# Replacements at a Minibinder Interface with a Solibacillus Transposase Family Protein

Target, a transposase family protein from Solibacillus: MNYILSELDMELDLEIIHHELTPTEVNLFIESMTVTATCPKCLQISHRKHGQSLRKIRDIPISKKDVYLYIRLNKWYCTNPSCPCKYFTESTRIAPAYQRSTLRATHFYKKAGL

Starting binder, a 67-residue minibinder: ESFEERIKERPITLEEARENGLRPIRSKRHGDIEIIYYIDRNGRRYVFLYDHENGLLYFVLYLSPNQ

Both the structures and the binding effects below are computed estimates, and no experiment has tested them.

## K28Y

Tyr replaces Lys28 on the binder's first strand. In which direction, if any, does binding to the target move?

Upward: predicted binding improves, and K28Y is carried forward as the current lead. Lys28 packs on the target's His19, and Tyr28 packs on the same residue. An aromatic ring probably makes a better partner for the His ring than a flexible, charged chain does. Elsewhere, the binder's Leu49 gains packing on the target's Val67.

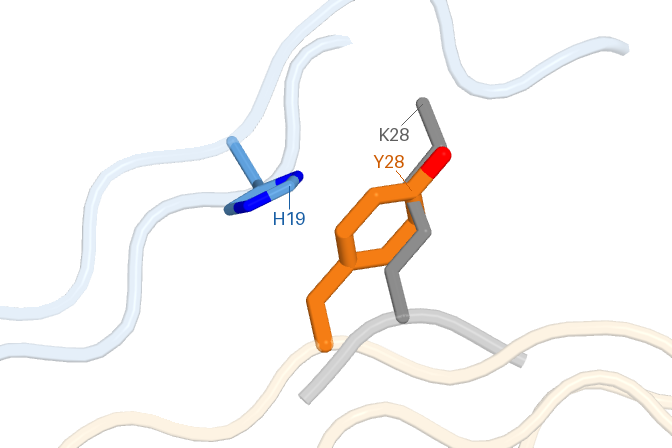
Close-up of K28Y, with the old side chain in gray, the new one in orange and the target's His19 in blue. Each close-up shows one of several predicted models, with close polar atoms joined by dashes; the description keeps to bonds found in a majority of the models.

## L61F

Leu61 sits on the binder's fourth strand. Is L61F a good idea or a bad idea for binding?

A bad idea: binding is predicted to drop, so the current lead keeps Leu61. In the lead, Leu61 packs on the target's Leu14, Ile30 and Ile94. Phe61 keeps all three and adds Ile16, so the contact list alone does not explain the loss. One possible reason is size, since the bulkier ring may fit less comfortably in the same greasy pocket.

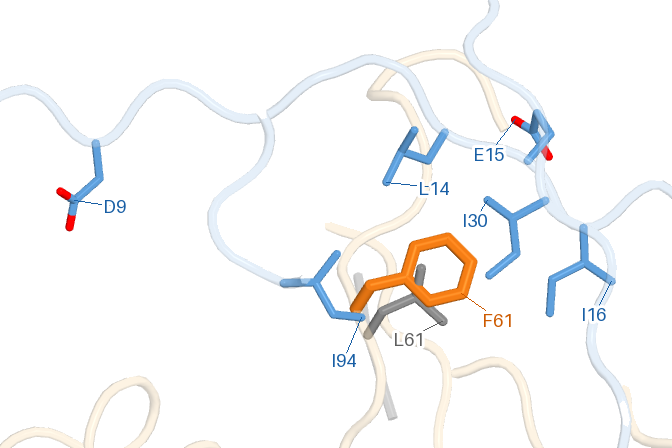
Close-up of L61F, with target residues including Leu14, Ile16, Ile30 and Ile94.

## R45E

Suppose the budget covers only mutants that improve binding. Does R45E, on the binder's third strand, qualify?

It doesn't; predicted binding goes down, and Arg45 stays. Arg45 forms a salt bridge with the target's Glu15, while Glu45 has no steady contact with the target. The replacement swaps a positive charge for a negative one near an acidic residue, so repulsion is a likely cause.

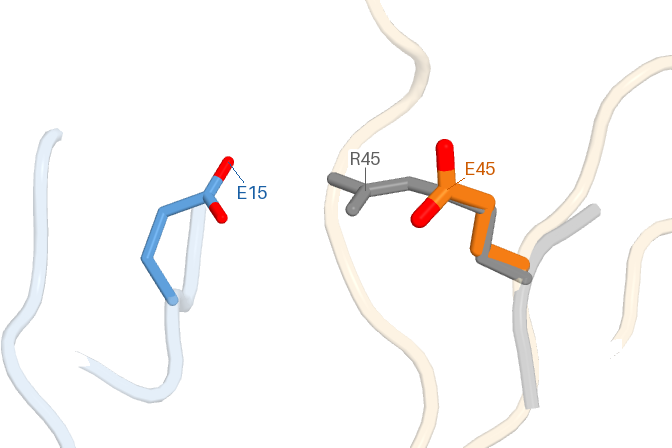
Close-up of R45E, with the target's Glu15.

## K8Y, L61K and L63I

This mutant changes helix 1 (K8Y), strand 4 (L61K) and the loop after it (L63I). Which way does binding go?

Downward, and by a large margin in the predictions, so none of the three is kept. In the current lead, Lys8 forms a salt bridge with the target's Glu7, Leu61 packs on Leu14, Ile30 and Ile94, and Leu63 packs on Glu15. The mutant's modelled placement is too uncertain for its new contacts to be read. Putting a charged Lys among greasy target residues is a plausible problem, but the three replacements cannot be separated here.

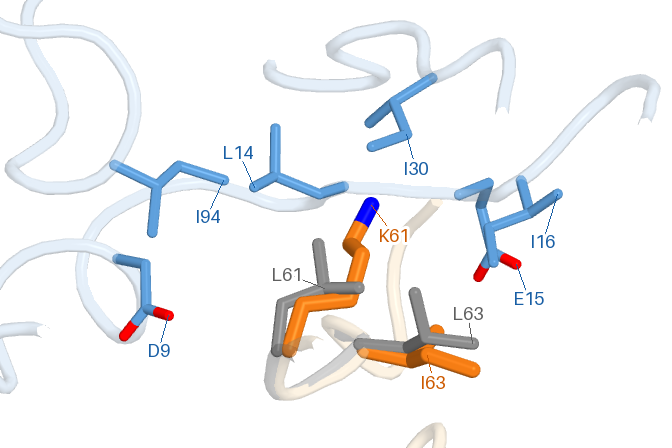
Close-up of L61K and L63I, laid onto the earlier design's pose, with target residues including Leu14, Glu15, Ile30 and Ile94.

## Y37M, D51Q and L61R

Three strand residues change together: Tyr37 to Met, Asp51 to Gln and Leu61 to Arg. Good idea or bad idea?

A bad idea; predicted binding falls sharply, and the current lead is unchanged. In that lead, Tyr37 packs on the target's Ile16. Asp51 packs on Ile62 and Ser63, and its side chain hydrogen-bonds to the backbone of Ser63. Leu61 fills its usual greasy site. The model again gives no dependable placement for the mutant. Arg61 would bring charge to a nonpolar site, which may contribute, though the other two replacements could matter as well.

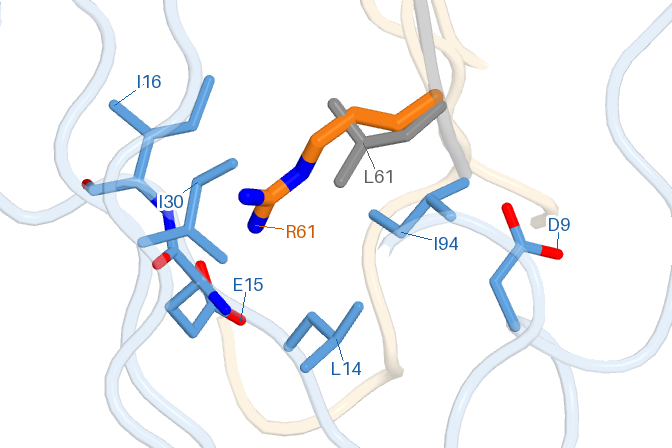
Close-up of L61R, laid onto the earlier design's pose, with target residues including Leu14, Ile16, Ile30 and Ile94.

## R45Y, Y62F and L63V

The next mutant combines R45Y on strand 3, Y62F on strand 4 and L63V in the following loop. If only improvements are worth paying for, does it qualify?

It qualifies; predicted binding goes up, and all three replacements join K28Y in the current lead. Tyr45 gives up Arg45's salt bridge with the target's Glu15 and makes no steady contact in its place. Residue 62 is marginal either way: Tyr62 only grazes Glu7 and Leu14, and Phe62 only grazes Leu14. Position 63 changes partner, from Glu15 for Leu63 to Leu14 for Val63. That greasy pairing may help, but the gain belongs to the set of three. Unlike Glu45, Tyr45 places no negative charge near Glu15.

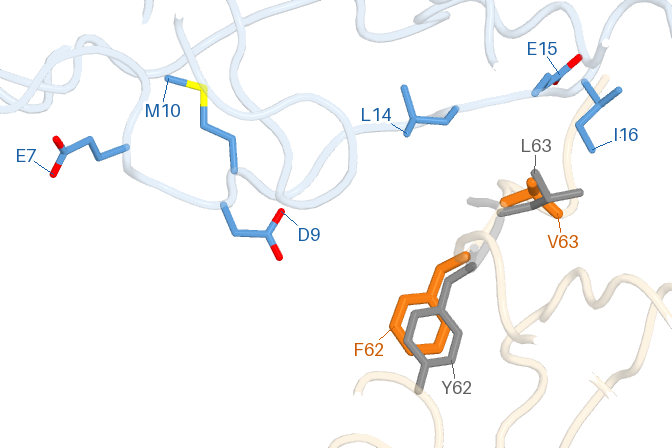
Close-up of L63V and Y62F, with target residues including Glu7, Leu14 and Glu15.

## V60L

Val60 lies on strand 4, beside Leu61. Which way does V60L push binding?

Downward, and strongly so by prediction; Val60 stays in the current lead. Val60 packs on the target's Leu69, whereas Leu60 packs on Leu28 instead. The whole binder shifts in the model, and three other contacts disappear: Ile33 with Val26, Ile35 with Leu28, and Leu49 with Val67. Leu is only slightly larger than Val, but that extra bulk may be enough to disturb a tightly packed strand.

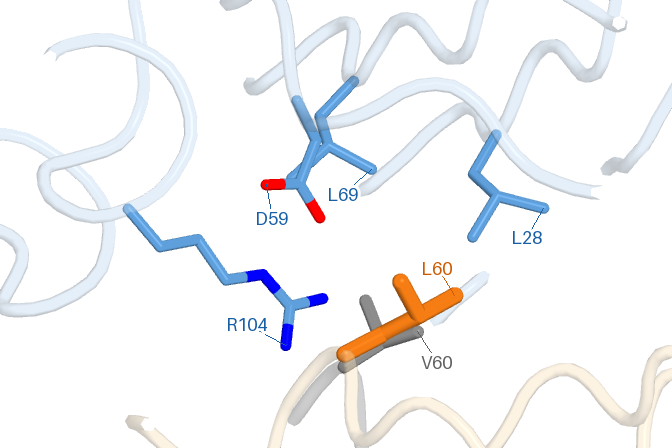
Close-up of V60L, with target residues including Leu28 and Leu69.

## I33V

Ile33, on strand 2, becomes the smaller Val. Good idea or bad idea for binding?

A good idea: predicted affinity rises, and I33V is carried forward into the current lead. Val33 packs on the same target residues as Ile33 did, namely Val26, Ile62 and Lys65. The visible differences are elsewhere. His30 now packs on Pro23, Arg44 forms a salt bridge with Glu11, and Glu53 hydrogen-bonds to Ser63. The smaller side chain may let its neighbors settle better, though the contacts do not prove that.

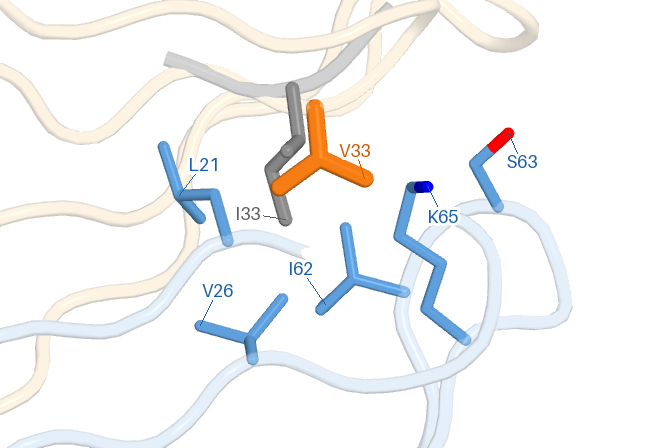
Close-up of I33V, with target residues including Val26, Ile62 and Lys65.

## R44H, E53P and V63I

This mutant carries R44H on strand 3 and two loop replacements, E53P and V63I. Does it qualify as an improvement?

It doesn't; binding is predicted to go down a long way, and the current lead stands. His44 loses Arg44's salt bridge with the target's Glu11. Glu53 hydrogen-bonds to Ser63 and forms a salt bridge with Lys64; Pro53 only brushes Ser63. Ile63 touches Leu14 more weakly than Val63 does. Asp51 also exchanges its bond to the Ser63 backbone for another hydrogen bond with Ser63. Pro has no charge to offer Lys64, but the blame cannot be divided among the three.

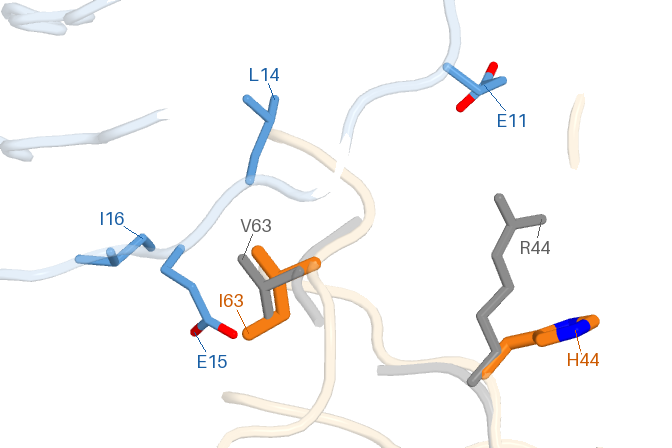
Close-up of V63I and R44H, with target residues including Glu11, Leu14 and Glu15.

## K8G, V47Y and Y58F

Here Lys8 on helix 1 becomes Gly, Val47 on strand 3 becomes Tyr, and Tyr58 on strand 4 becomes Phe. In what direction does binding change?

Downward, with a large predicted loss, so the current lead is kept. Lys8 packs on the target's Arg93 despite their like charges, while Gly8 makes only slight contact with Asn2, Ile4 and Leu5. Tyr47 still packs on Ile16, as Val47 did, and Phe58 keeps Tyr58's packing on Ile60 and Ile62. Yet the binder shifts, and the salt bridges from Arg44 to Glu11 and from Glu53 to Lys64 are lost. Tyr47's bulk is one possible cause, but nothing isolates it.

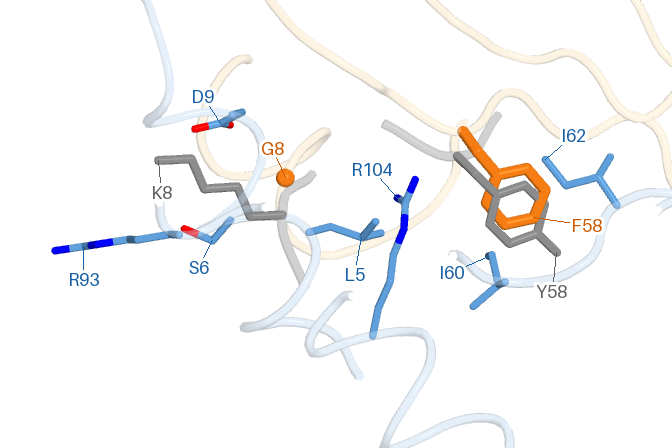
Close-up of Y58F and K8G, with target residues including Leu5, Ile60, Ile62 and Arg93.

## I35V, Y37W and V63L

Two strand 2 residues and one loop residue change: I35V, Y37W and V63L. Good idea or bad idea?

A bad idea; predicted binding drops sharply, and none of the set is retained. Ile35 packs on the target's His19, Leu21 and Leu28, but the shorter Val35 reaches only Leu21. Trp37 packs on Ile16, which Tyr37 merely grazes. Leu63 moves from Leu14 back to Glu15. The shrunken contact at position 35 may be part of the loss, but its share is unknown.

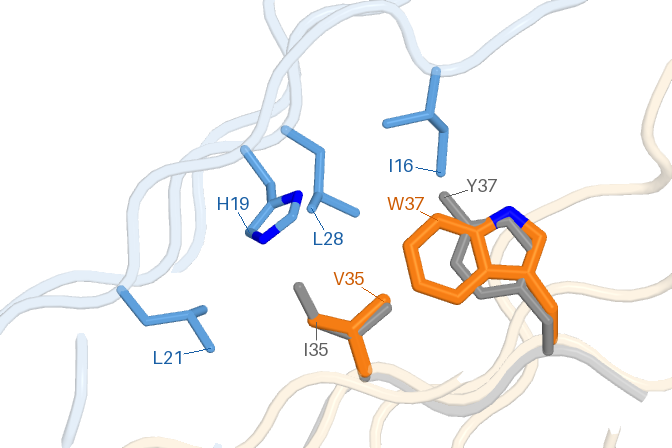
Close-up of I35V and Y37W, with the target's Ile16, His19, Leu21 and Leu28.

## D32Q, D51S and S64I

This mutant has D32Q in a loop, D51S on strand 3 and S64I in the loop after strand 4. Would it earn a place in an improvements-only budget?

It wouldn't; predicted binding is about flat, and the current lead remains. Gln32 grazes the target's Ser63 just as Asp32 did. Ser51 keeps a hydrogen bond to Ser63 but loses Asp51's packing. Ile64 trades a hydrogen bond with Asp13 for packing on Asp13 and Met33, while the backbone pairing with Leu14 survives. Glu53 loses its polar contacts with Ser63 and Lys64, yet His30 gains a hydrogen bond to Lys65. Gains and losses may roughly cancel.

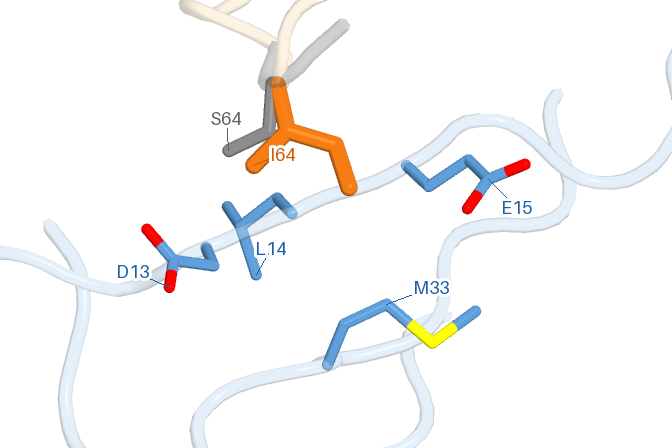
Close-up of S64I, with target residues including Asp13, Leu14 and Met33.

## R44K

Arg44, on strand 3, is replaced alone by Lys. Does binding move up, down or neither way?

There is no clear directional change in the prediction, so Arg44 stays in the current lead. The salt bridge from Arg44 to the target's Glu11 is absent with Lys44, which has no steady contact. Lys keeps the positive charge, so some general attraction to Glu11 may remain.

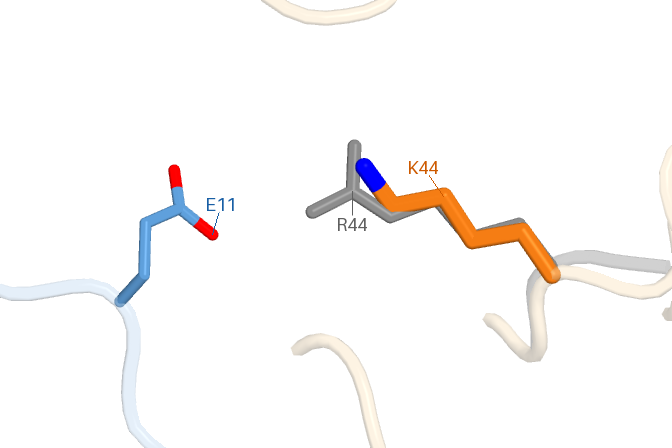
Close-up of R44K, with the target's Glu11.

## K8Y, V47L and L61K

Helix 1 takes K8Y, while strands 3 and 4 take V47L and L61K. Is this a good idea or a bad idea?

A bad idea; binding is predicted to fall by a wide margin, and the current lead holds. There, Lys8 packs on the target's Arg93, Val47 packs on Ile16, and Leu61 packs on Leu14, Ile16, Ile30 and Ile94. No trustworthy placement emerges for the mutant, so its contacts cannot be compared. Charge at position 61 is again a reasonable suspect, alongside two other changes.

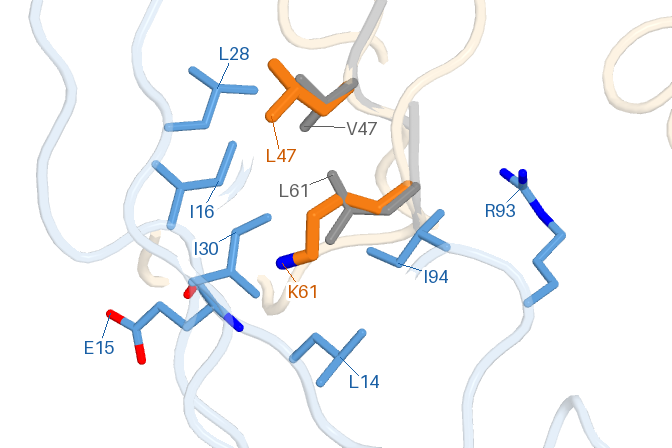
Close-up of L61K and V47L, laid onto the earlier design's pose, with target residues including Leu14, Ile16, Ile30 and Ile94.

## L49I

Leu49, on strand 3, becomes Ile, a side chain of equal size but different shape. Does it qualify as an improvement?

It doesn't; predicted binding is about level, and Leu49 is kept. Leu49 packs on the target's Val26, Ile62 and Val67, while Ile49 holds only Ile62. Val33 also loses Val26, and Glu53 loses its packing on Ser63. These losses would suggest a penalty, so the contacts do not explain the flat result.

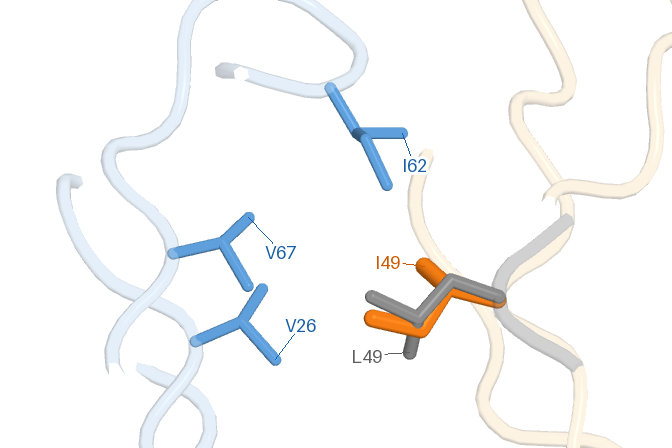
Close-up of L49I, with the target's Val26, Ile62 and Val67.

## D32P, L61E and V63G

Pro replaces Asp32 in a loop, Glu replaces Leu61 on strand 4, and Gly replaces Val63 in the loop beyond. Which direction does binding take?

Downward, and far downward by prediction; the current lead is unchanged. Asp32 only grazes the target's Ser63, but Leu61 packs on four nonpolar residues and Val63 packs on Leu14. The mutant has no reliable modelled placement. Glu61 would put a negative charge in a greasy site, and Gly63 has no side chain to pack, so either may contribute.

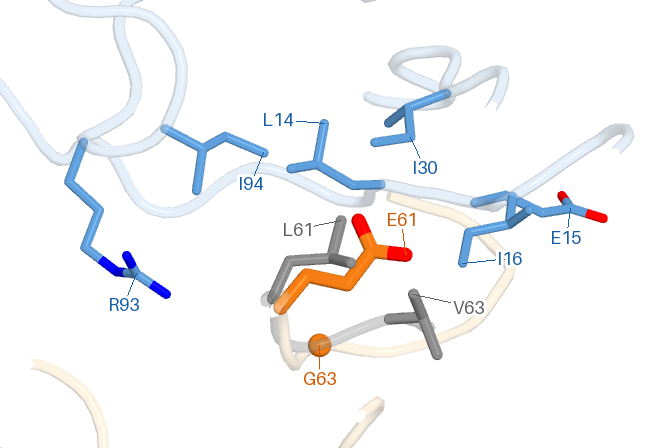
Close-up of L61E and V63G, laid onto the earlier design's pose, with target residues including Leu14, Ile16, Ile30 and Ile94.

## Y50I

Tyr50, on strand 3, becomes Ile. Good idea or bad idea for binding?

Neither, really; binding is predicted to hold about steady, and Tyr50 stays. Both side chains only graze the target's Ile62, so there is little at this position to gain or lose. The salt bridge from Arg44 to Glu11 disappears in this model, again without a clear predicted cost.

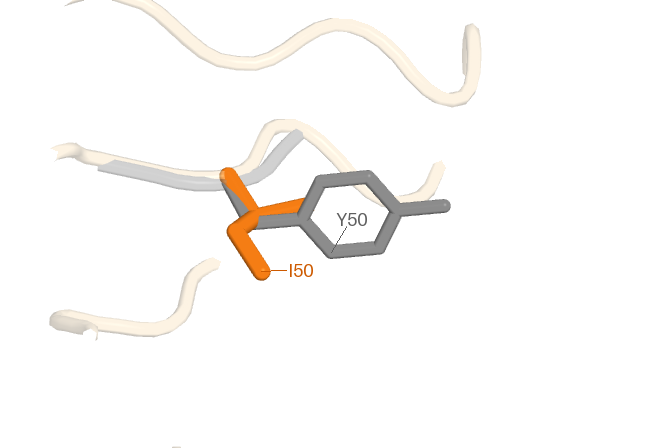
Close-up of Y50I, where no target residue lies close enough to be drawn.

## The best design and what this target wants

The overall best is the lead carrying K28Y, I33V, R45Y, Y62F and L63V, with predicted binding far better than the starting design's.

Final binder: ESFEERIKERPITLEEARENGLRPIRSYRHGDVEIIYYIDRNGRYYVFLYDHENGLLYFVLFVSPNQ

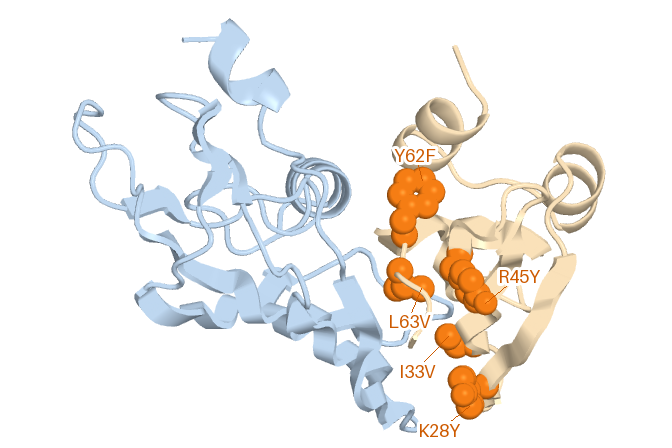
The whole final complex, with the target in pale blue, the binder in pale orange and the side chains that differ from the start shown as orange spheres.

The predictions favor a greasy strand surface with polar contacts around it. Position 61 is central: Leu packs there on the target's Leu14, Ile16, Ile30 and Ile94. Phe alone is predicted to be worse, and every mutant with Lys, Arg or Glu there does far worse, though always alongside other changes. Position 60 favors Val over the larger Leu, and position 33 favors Val over Ile.

Position 28 favors aromatic Tyr against His19. Keeping Ile35 and Val47 is the cautious choice, since their replacements appear only in failing sets. Val63 arrived in an improved set, and Ile, Leu and Gly there all came in poor ones, so its own value remains unproven. The same doubt covers Lys8 and Glu53. Leu49 tolerates Ile, and Tyr50 tolerates Ile too.

Among charges, avoid Glu at position 45, near the target's Glu15. Arg44 can pair with Glu11, but Lys does about as well, so that salt bridge looks dispensable. Asp51 and Ser64 offer polar contacts to Ser63 and Asp13, yet changing both together with Asp32 leaves predicted binding about level. For this target, the predictions favor protecting the snug, nonpolar strand contacts first and treating individual polar contacts at the rim as more negotiable.